Scientist: What is the target?

Colleague: It is CsgH from Hyphomicrobiales, a chaperone associated with curli-like amyloid fibers. The site lies mostly on its strands.

Scientist: The target sequence is: MTCRIQAEPVAGYLRLQALARSDEDLQGRYLLSLNKHSATGTSRNVQSGSFALRPGQDEILSTVTLDGSAEGHYAADLTLEWYQGSTSCHSP

The starting antibody Fv, numbered sequentially along each chain, is: VH: QVQLVQSGAEVKKPGASVKVSCKASGYTFTNRGMNWVRQAPGQGLEWMGNIYPDRGITNYNEKFKNRVTMTRDTSTSTVYMELSSLRSEDTAVYYCARSFLGSLEYWGQGTLVTVSS VL: DIVMTQSPDSLAVSLGERATINCKSSQSLTDSNDGKAELTWYQQKPGQPPKLLIYWADIRASGVPDRFSGSGSGTDFTLTISSLQAEDVAVYYCQNYQQFPLTFGGGTKVEIK

The predicted pose of the binder on its target:
């Protein structure tokens, strides 16, 4: 089980994608915690849900689109839990 | 068999700090998140935050964010919760509870923390 | 924060009769990916920690008797005890697991009539 958070600028926005990959069929839960700091203030977004992974596939668990001003002004944490364990990753 | 064993009851004065331990056994310590939940006398349950022992990543309830610190020691399979600047309203039983797929499956026995002048 | 509202606050039921506990969330707990509801039920007896009963709204935890069942989706959930036993006297809590902070209902005390 591996995770990552991919951040890409897209047409004036910043797109964050929570990704997971496994060598086994797995079922579990994810939690994406996002803190953003901008000229207009601070915001926190927390998203969670269930997932099912098949071997050899990168799965998009969640996609969050931020205003382009968030680039360099955010912190994201992704936690995955499944029947056998847990893992975490962050961005930047 | 999974066990979560917490440190003993504490009596503290306002303004002090308390550090409660939770020793885990019967499973691979780094495989599950550990949560802290408190219950004031005669009241309901309040989630304080959690820690994922593999990387030490924490998530705190905003209510406690500036007063709570959660740590772990993987060599002793122990998590710790420290609450600072104690007030009388922090008097509660503090539980550790292990995460499992949208639930808190195993709970420690609880630690009574009494804050009185 | 997701507010969890339980009803009733207390409930008296005769031995062998059905007990029904309701839980309402201030926003949907249903995961759009797979339709699972991130709602959990616990039982707590005096002087004891909570005990897990049901997770994902309707899945019984290991060792939980089959007289306990959960149902519901979206914002409305129910815990049912099909035939109340003496050992079921406790306070029951629902919990949001959909987002942080994890939040609990206020509890429902179940007693024997």
């Amino acid at each position: 089980m591996t995770c990552r958070i991919q951040a890409e600028p897209v047409a004036g926005y910043l797109r964050l994608q929570a990704l997971a990959r496994s060598d086994e069929d797995l079922q579990g839960r994810y939690l994406l915690s996002l803190n953003k700091h901008s000229a207009t203030g601070t915001s926190r977004n927390v998203q969670s849900g269930s997932f099912a992974l098949r071997p050899g596939q990168d799965e998009i668990l969640s996609t969050v689109t931020l205003d382009g001003s968030a680039e360099g002004h955010y912190a994201a944490d992704l936690t995955l839990e499944w029947y056998q364990g847990s893992t975490s990753c962050h961005s930047p | 068999q999974v066990q979560l064993v917490q440190s003993g009851a504490e009596v503290k004065k306002p303004g002090a700090s308390v550090k409660v331990s939770c020793k885990a056994s019967g499973y691979t310590f780094t495989n599950r998140g550990m949560n802290w939940v408190r219950q004031a006398p005669g009241q309901g349950l309040e989630w304080m935050g959690n820690i994922y022992p593999d990387r030490g990543i924490t998530n705190y309830n905003e209510k406690f964010k500036n007063r709570v610190t959660m740590t772990r020691d993987t060599s002793t399979s122990t998590v710790y919760m420290e609450l600072s600047s104690l007030r009388s309203e922090d008097t509660a039983v503090y539980y550790c509870a292990r995460s499992f797929l949208g639930s808190l499956e195993y709970w420690g026995q609880g630690t009574l923390v009494t804050v009185s002048s | 924060d997701i507010v969890m509202t339980q009803s009733p606050d207390s409930l008296a039921v005769s031995l062998g009769e059905r007990a029904t506990i309701n839980c309402k969330s201030s926003q949907s707990l249903t995961d759009s990916n797979d339709g699972k509801a991130e709602l959990t039920w616990y039982q707590q007896k005096p002087g004891q920690p909570p005990k897990l009963l049901i997770y994902w709204a309707d899945i019984r935890a290991s060792g939980v008797p089959d007289r306990f069942s959960g149902s519901g989706s979206g914002t409305d959930f129910t815990l049912t005890i099909s035939s109340l036993q003496a050992e079921d006297v406790a306070v029951y809590y629902c919990q949001n697991y959909q987002q942080f902070p994890l939040t609990f209902g206020g509890g429902t005390k179940v007693e024997i009539k």

Colleague: All structures and binding effects here are computed, not measured. Each mutant is compared with the reference, the best design so far.

Scientist: Heavy-chain Phe100 in CDR-H3 rests against target Tyr83. How would binding shift with Phe100Leu?

Colleague: It would likely weaken. The mutant cannot be placed reliably, so its contacts are unknown. Leucine may be a poor substitute for a flat ring against tyrosine.

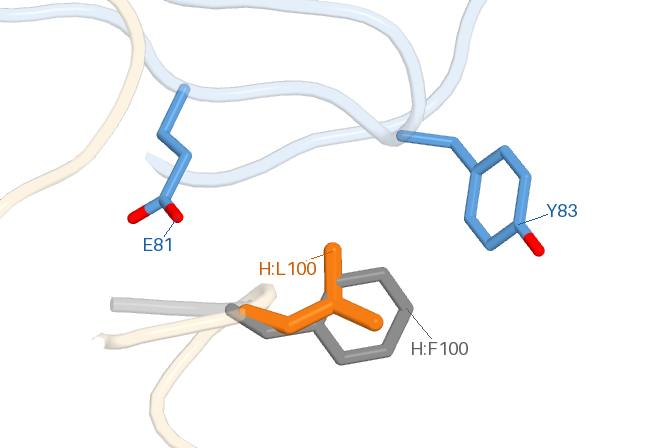
Heavy-chain Phe100Leu near target Glu81 and Tyr83, with the old side chain gray, the new one orange and target residues blue. Dashes in these pictures mark polar contacts in a single prediction; the discussion ignores those that don't recur across predictions.

Scientist: Light-chain Lys36 in CDR-L1 grazes target Gln27 and Ser50. Would Lys36Tyr leave binding unaffected?

Colleague: No, predicted binding drops. The mutant's position is uncertain, but a bulky ring may not fit here.

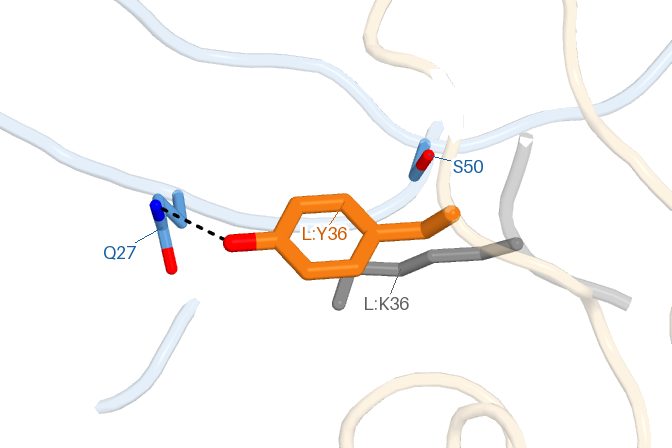
Light-chain Lys36Tyr with target Gln27 and Ser50.

Scientist: Light-chain Asn33, in the same loop, brushes target Tyr30, Ser50 and Leu61. Does Asn33Thr disrupt association?

Colleague: Yes, the prediction is worse. No dependable structure emerges to show why.

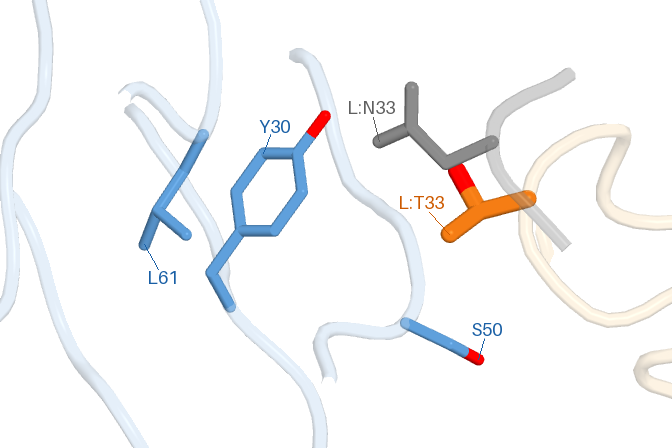
Light-chain Asn33Thr with target Tyr30, Ser50 and Leu61.

Scientist: How does light-chain Asn33Leu, beside those same residues, affect the favourability of binding?

Colleague: It is expected to go down, again without a trustworthy arrangement. Leucine is close to asparagine in size, so the polar amide may be what matters.

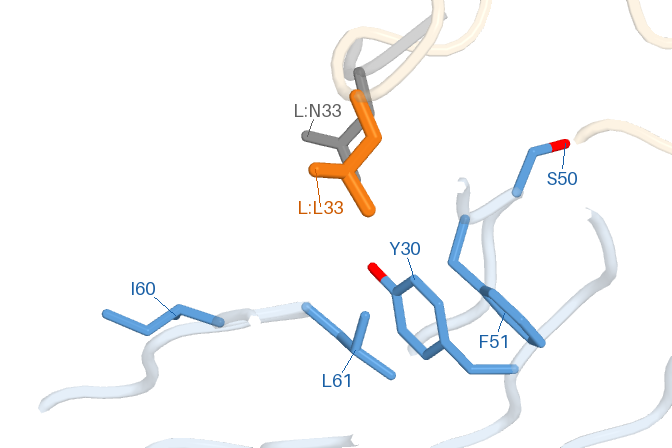
Light-chain Asn33Leu with target Tyr30, Ser50, Phe51, Ile60 and Leu61.

Scientist: Light-chain Asp34 lies against target Ser50 and hydrogen-bonds to it. What would Asp34Thr do to binding?

Colleague: It would probably strengthen greatly, and this mutant becomes the reference. Threonine nestles against target Ser50 and Phe51. An uncharged side chain with a methyl group plausibly suits that aromatic neighbour better than a carboxylate, which is costly to strip of water.

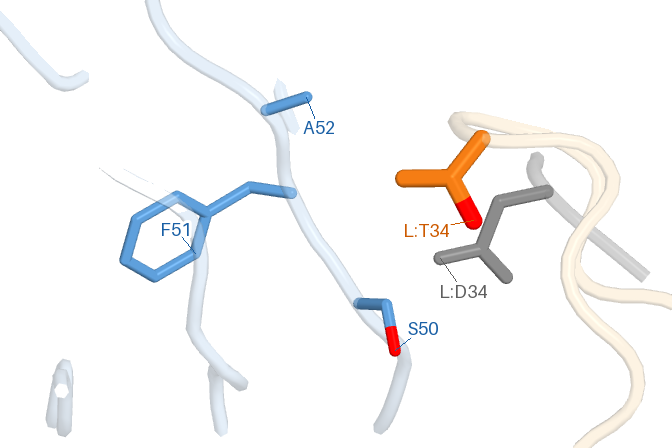
Light-chain Asp34Thr with target Ser50, Phe51 and Ala52.

Scientist: In this reference, light-chain Asn33 hydrogen-bonds to the backbone of target Ser50 and Leu61. Is binding indifferent to Asn33Val?

Colleague: No, it falls sharply in the prediction. Valine touches target Phe51 but cannot make those bonds, and light-chain Lys36 loses its bond to target Gln27. Together with threonine and leucine, this suggests that the backbone calls for the amide's reach and bonding pattern.

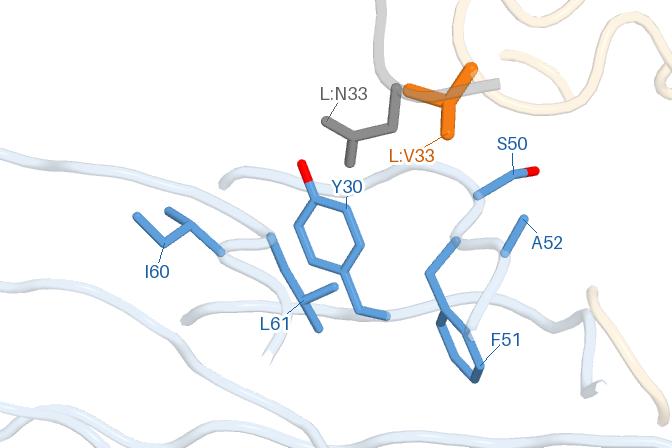
Light-chain Asn33Val with target Tyr30, Ser50, Phe51, Ala52, Ile60 and Leu61.

Scientist: Light-chain Lys36 has that hydrogen bond to target Gln27 in the reference. Does Lys36Ile disrupt association?

Colleague: No, association is predicted to improve, so the new reference carries both Thr34 and Ile36 in its light chain. Isoleucine sits against target Gln27 and Ser50, perhaps fitting where tyrosine is too large. Target Glu81 gains a salt bridge with heavy-chain Arg32, plus packing and a backbone hydrogen bond with heavy-chain Leu101, while losing its bond to heavy-chain Gly33. Light-chain Asp31 loses its hold on target Ser50. The benefit may therefore come partly from the interface resettling.

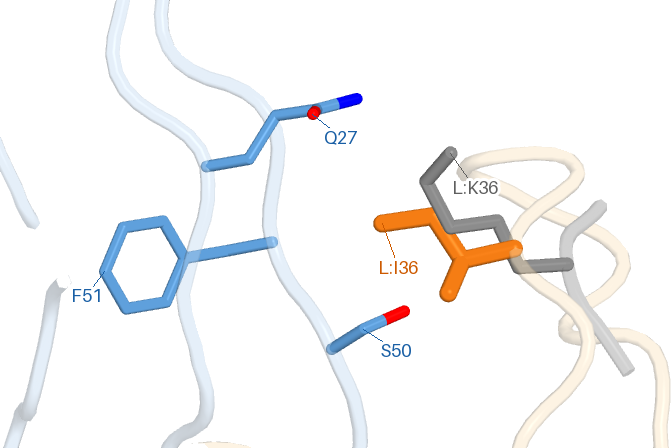
Light-chain Lys36Ile with target Gln27, Ser50 and Phe51.

Scientist: Light-chain Asp31 now only skims target Gly49 and Ser50. How is the favourability of binding affected by Asp31Leu?

Colleague: The computed favourability goes down a long way. Leucine makes fuller contact with both residues, so contacts don't explain the loss. Aspartate may help shape CDR-L1.

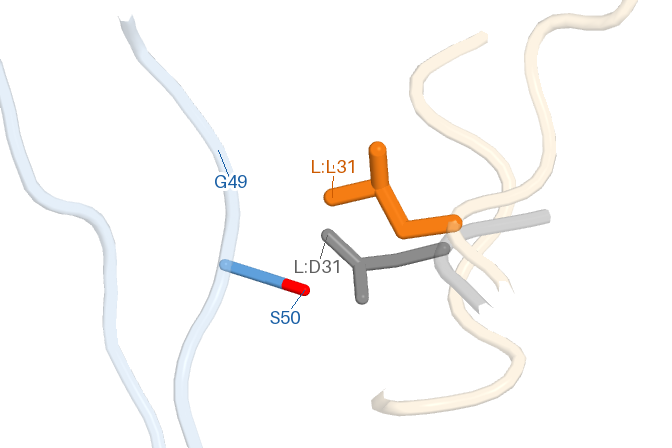
Light-chain Asp31Leu with target Gly49 and Ser50.

Scientist: Light-chain Gln98 in CDR-L3 has only faint contact with target Ser48. How would binding shift with Gln98His?

Colleague: It would likely weaken greatly. Histidine hardly reaches target Arg29 and Ser48. Elsewhere, heavy-chain Arg32 settles against target Glu81 and light-chain Glu38 bonds to target Ser50, but heavy-chain Leu101 leaves target Tyr83 and light-chain Thr34 loses a hydrogen bond it has to target Ser50. The effect may be indirect.

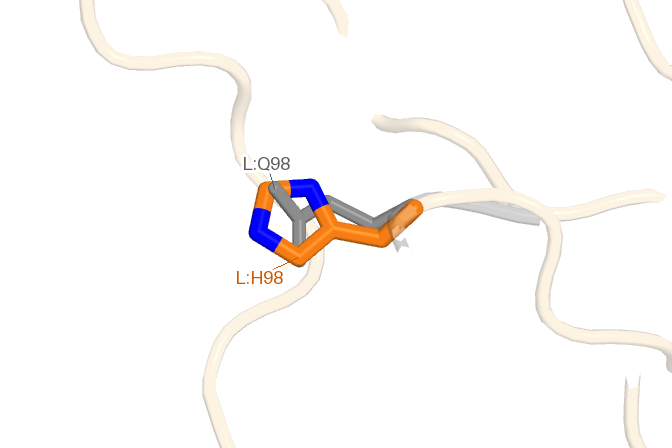
Light-chain Gln98His, with no target residue close enough to be drawn.

Scientist: Heavy-chain Asp54 in CDR-H2 hydrogen-bonds to target Ser88. Is it true that Asp54Glu leaves binding unaffected?

Colleague: Yes, predicted binding is essentially the same, and the reference keeps aspartate. Glutamate makes the same bond, so the extra length seems tolerated.

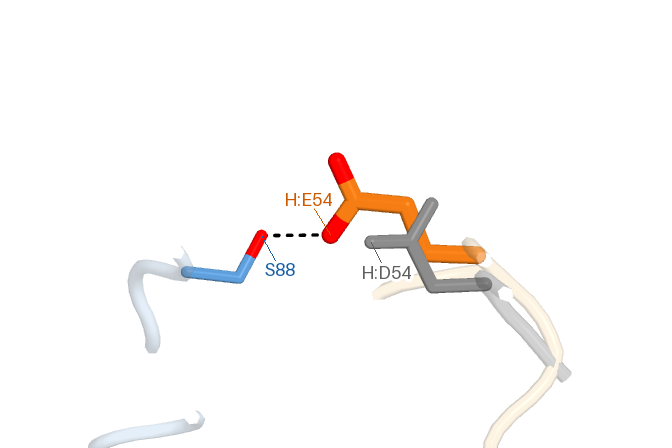
Heavy-chain Asp54Glu with target Ser88.

Scientist: Light-chain Thr34 bonds to target Ser50 and lies against both it and Phe51. Does the reversion Thr34Asp disrupt association?

Colleague: Yes, severely, according to the prediction. Aspartate keeps its contacts with target Ser50 and bonds to the backbone of target Phe51, but no longer packs against that residue. An added hydrogen bond apparently cannot replace an uncharged, snug fit.

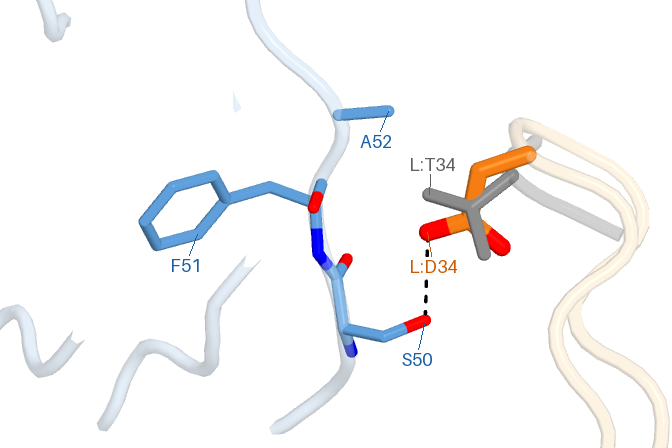
Light-chain Thr34Asp with target Ser50, Phe51 and Ala52.

Scientist: Light-chain Ile36 leans on target Gln27 and Ser50. What does Ile36Thr do to the favourability of binding?

Colleague: It is expected to go down. Threonine only brushes target Ser50. Light-chain Asp31 gains contacts with target Gly49 and the Ser50 backbone, and heavy-chain Arg32 with target Glu81, without compensating. Threonine is branched like isoleucine, but probably too small and polar to fill this space.

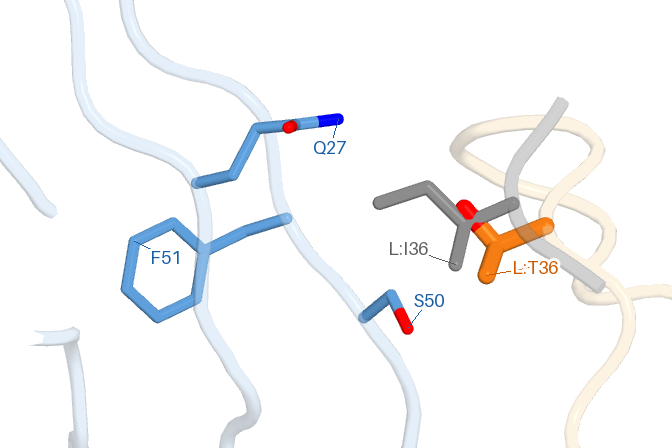
Light-chain Ile36Thr with target Gln27, Ser50 and Phe51.

Scientist: Light-chain Gln98 still just grazes target Ser48. How would binding shift with Gln98Glu?

Colleague: It would likely weaken. Glutamate has only marginal contact with target Arg29 and Ser48 and forms no salt bridge. The contacts don't explain why glutamine is preferred to both replacements.

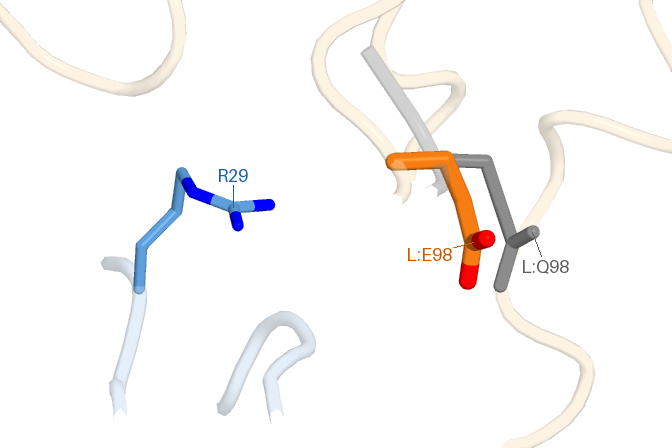
Light-chain Gln98Glu with target Arg29.

Scientist: Light-chain Trp56 in CDR-L2 covers target Gln27 and Gly28. Would Trp56Phe leave binding unaffected?

Colleague: No, modelled binding drops steeply. Phenylalanine keeps no lasting contact with the target, though heavy-chain Arg32 gains packing with target Glu81. Glycine has no side chain to meet a partner halfway, so the larger ring system is probably needed to reach it.

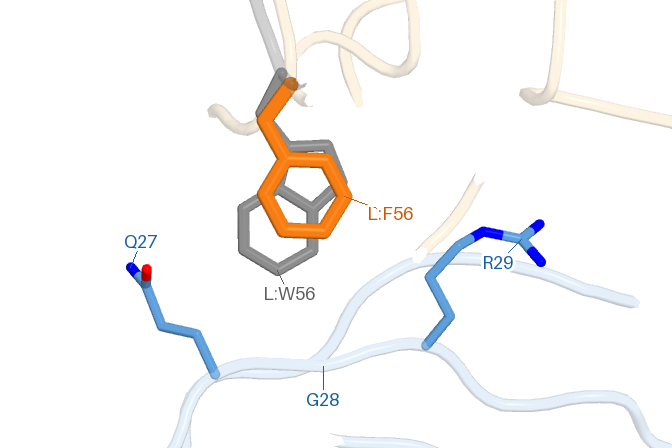
Light-chain Trp56Phe with target Gln27, Gly28 and Arg29.

Scientist: Heavy-chain Tyr52 in CDR-H2 rests on target Leu31. Does Tyr52Asn disrupt association?

Colleague: No, predicted association is about the same, and tyrosine stays. Asparagine hydrogen-bonds to target Thr79 instead, which may offset the lost packing.

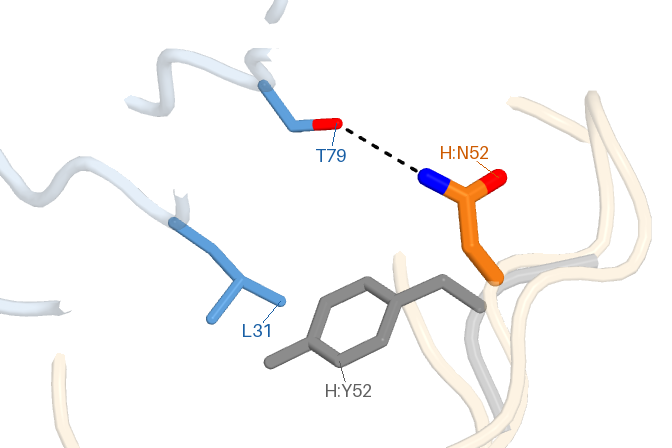
Heavy-chain Tyr52Asn with target Leu31 and Thr79.

Scientist: Which design is best overall?

Colleague: The one with light-chain Asp34Thr and Lys36Ile. It is predicted to bind far better than the start, with moderate confidence in its interface. Its sequence is: VH: QVQLVQSGAEVKKPGASVKVSCKASGYTFTNRGMNWVRQAPGQGLEWMGNIYPDRGITNYNEKFKNRVTMTRDTSTSTVYMELSSLRSEDTAVYYCARSFLGSLEYWGQGTLVTVSS VL: DIVMTQSPDSLAVSLGERATINCKSSQSLTDSNTGIAELTWYQQKPGQPPKLLIYWADIRASGVPDRFSGSGSGTDFTLTISSLQAEDVAVYYCQNYQQFPLTFGGGTKVEIK

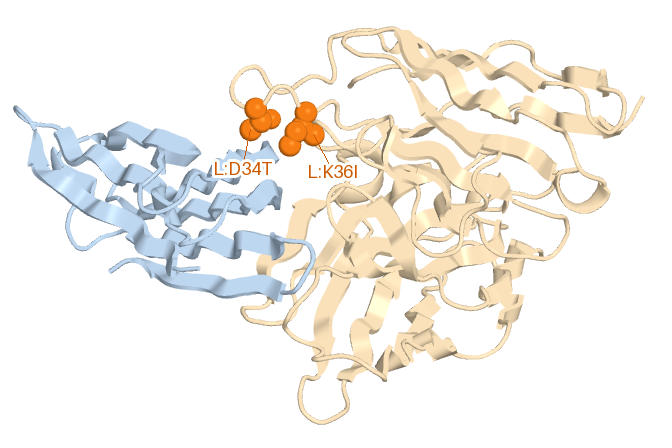
The final complex, with the target pale blue, the binder pale orange and side chains that differ from the start as orange spheres.

Scientist: So what does this target want from a binder?

Colleague: Along target Gln27, Gly28, Ser50 and Phe51, the predictions favor close, uncharged packing from the light chain: a small threonine at 34, a medium-sized hydrophobic isoleucine at 36 and a broad tryptophan at 56. They also favor keeping the polar light-chain Asp31, Asn33 and Gln98, even where contact looks slight.

In the heavy chain, they favor aromatic Phe100 against target Tyr83, while 54 accepts either acid and 52 accepts tyrosine or asparagine. The model also has salt bridges from heavy-chain Arg32 and Arg55 to target Glu81 and Asp77, and from light-chain Glu38 to target Arg29, though no mutant tests them directly.

In the light chain, the predictions argue against aspartate at 34, tyrosine or threonine at 36, a smaller ring at 56, and hydrophobic replacements at 31 or 33.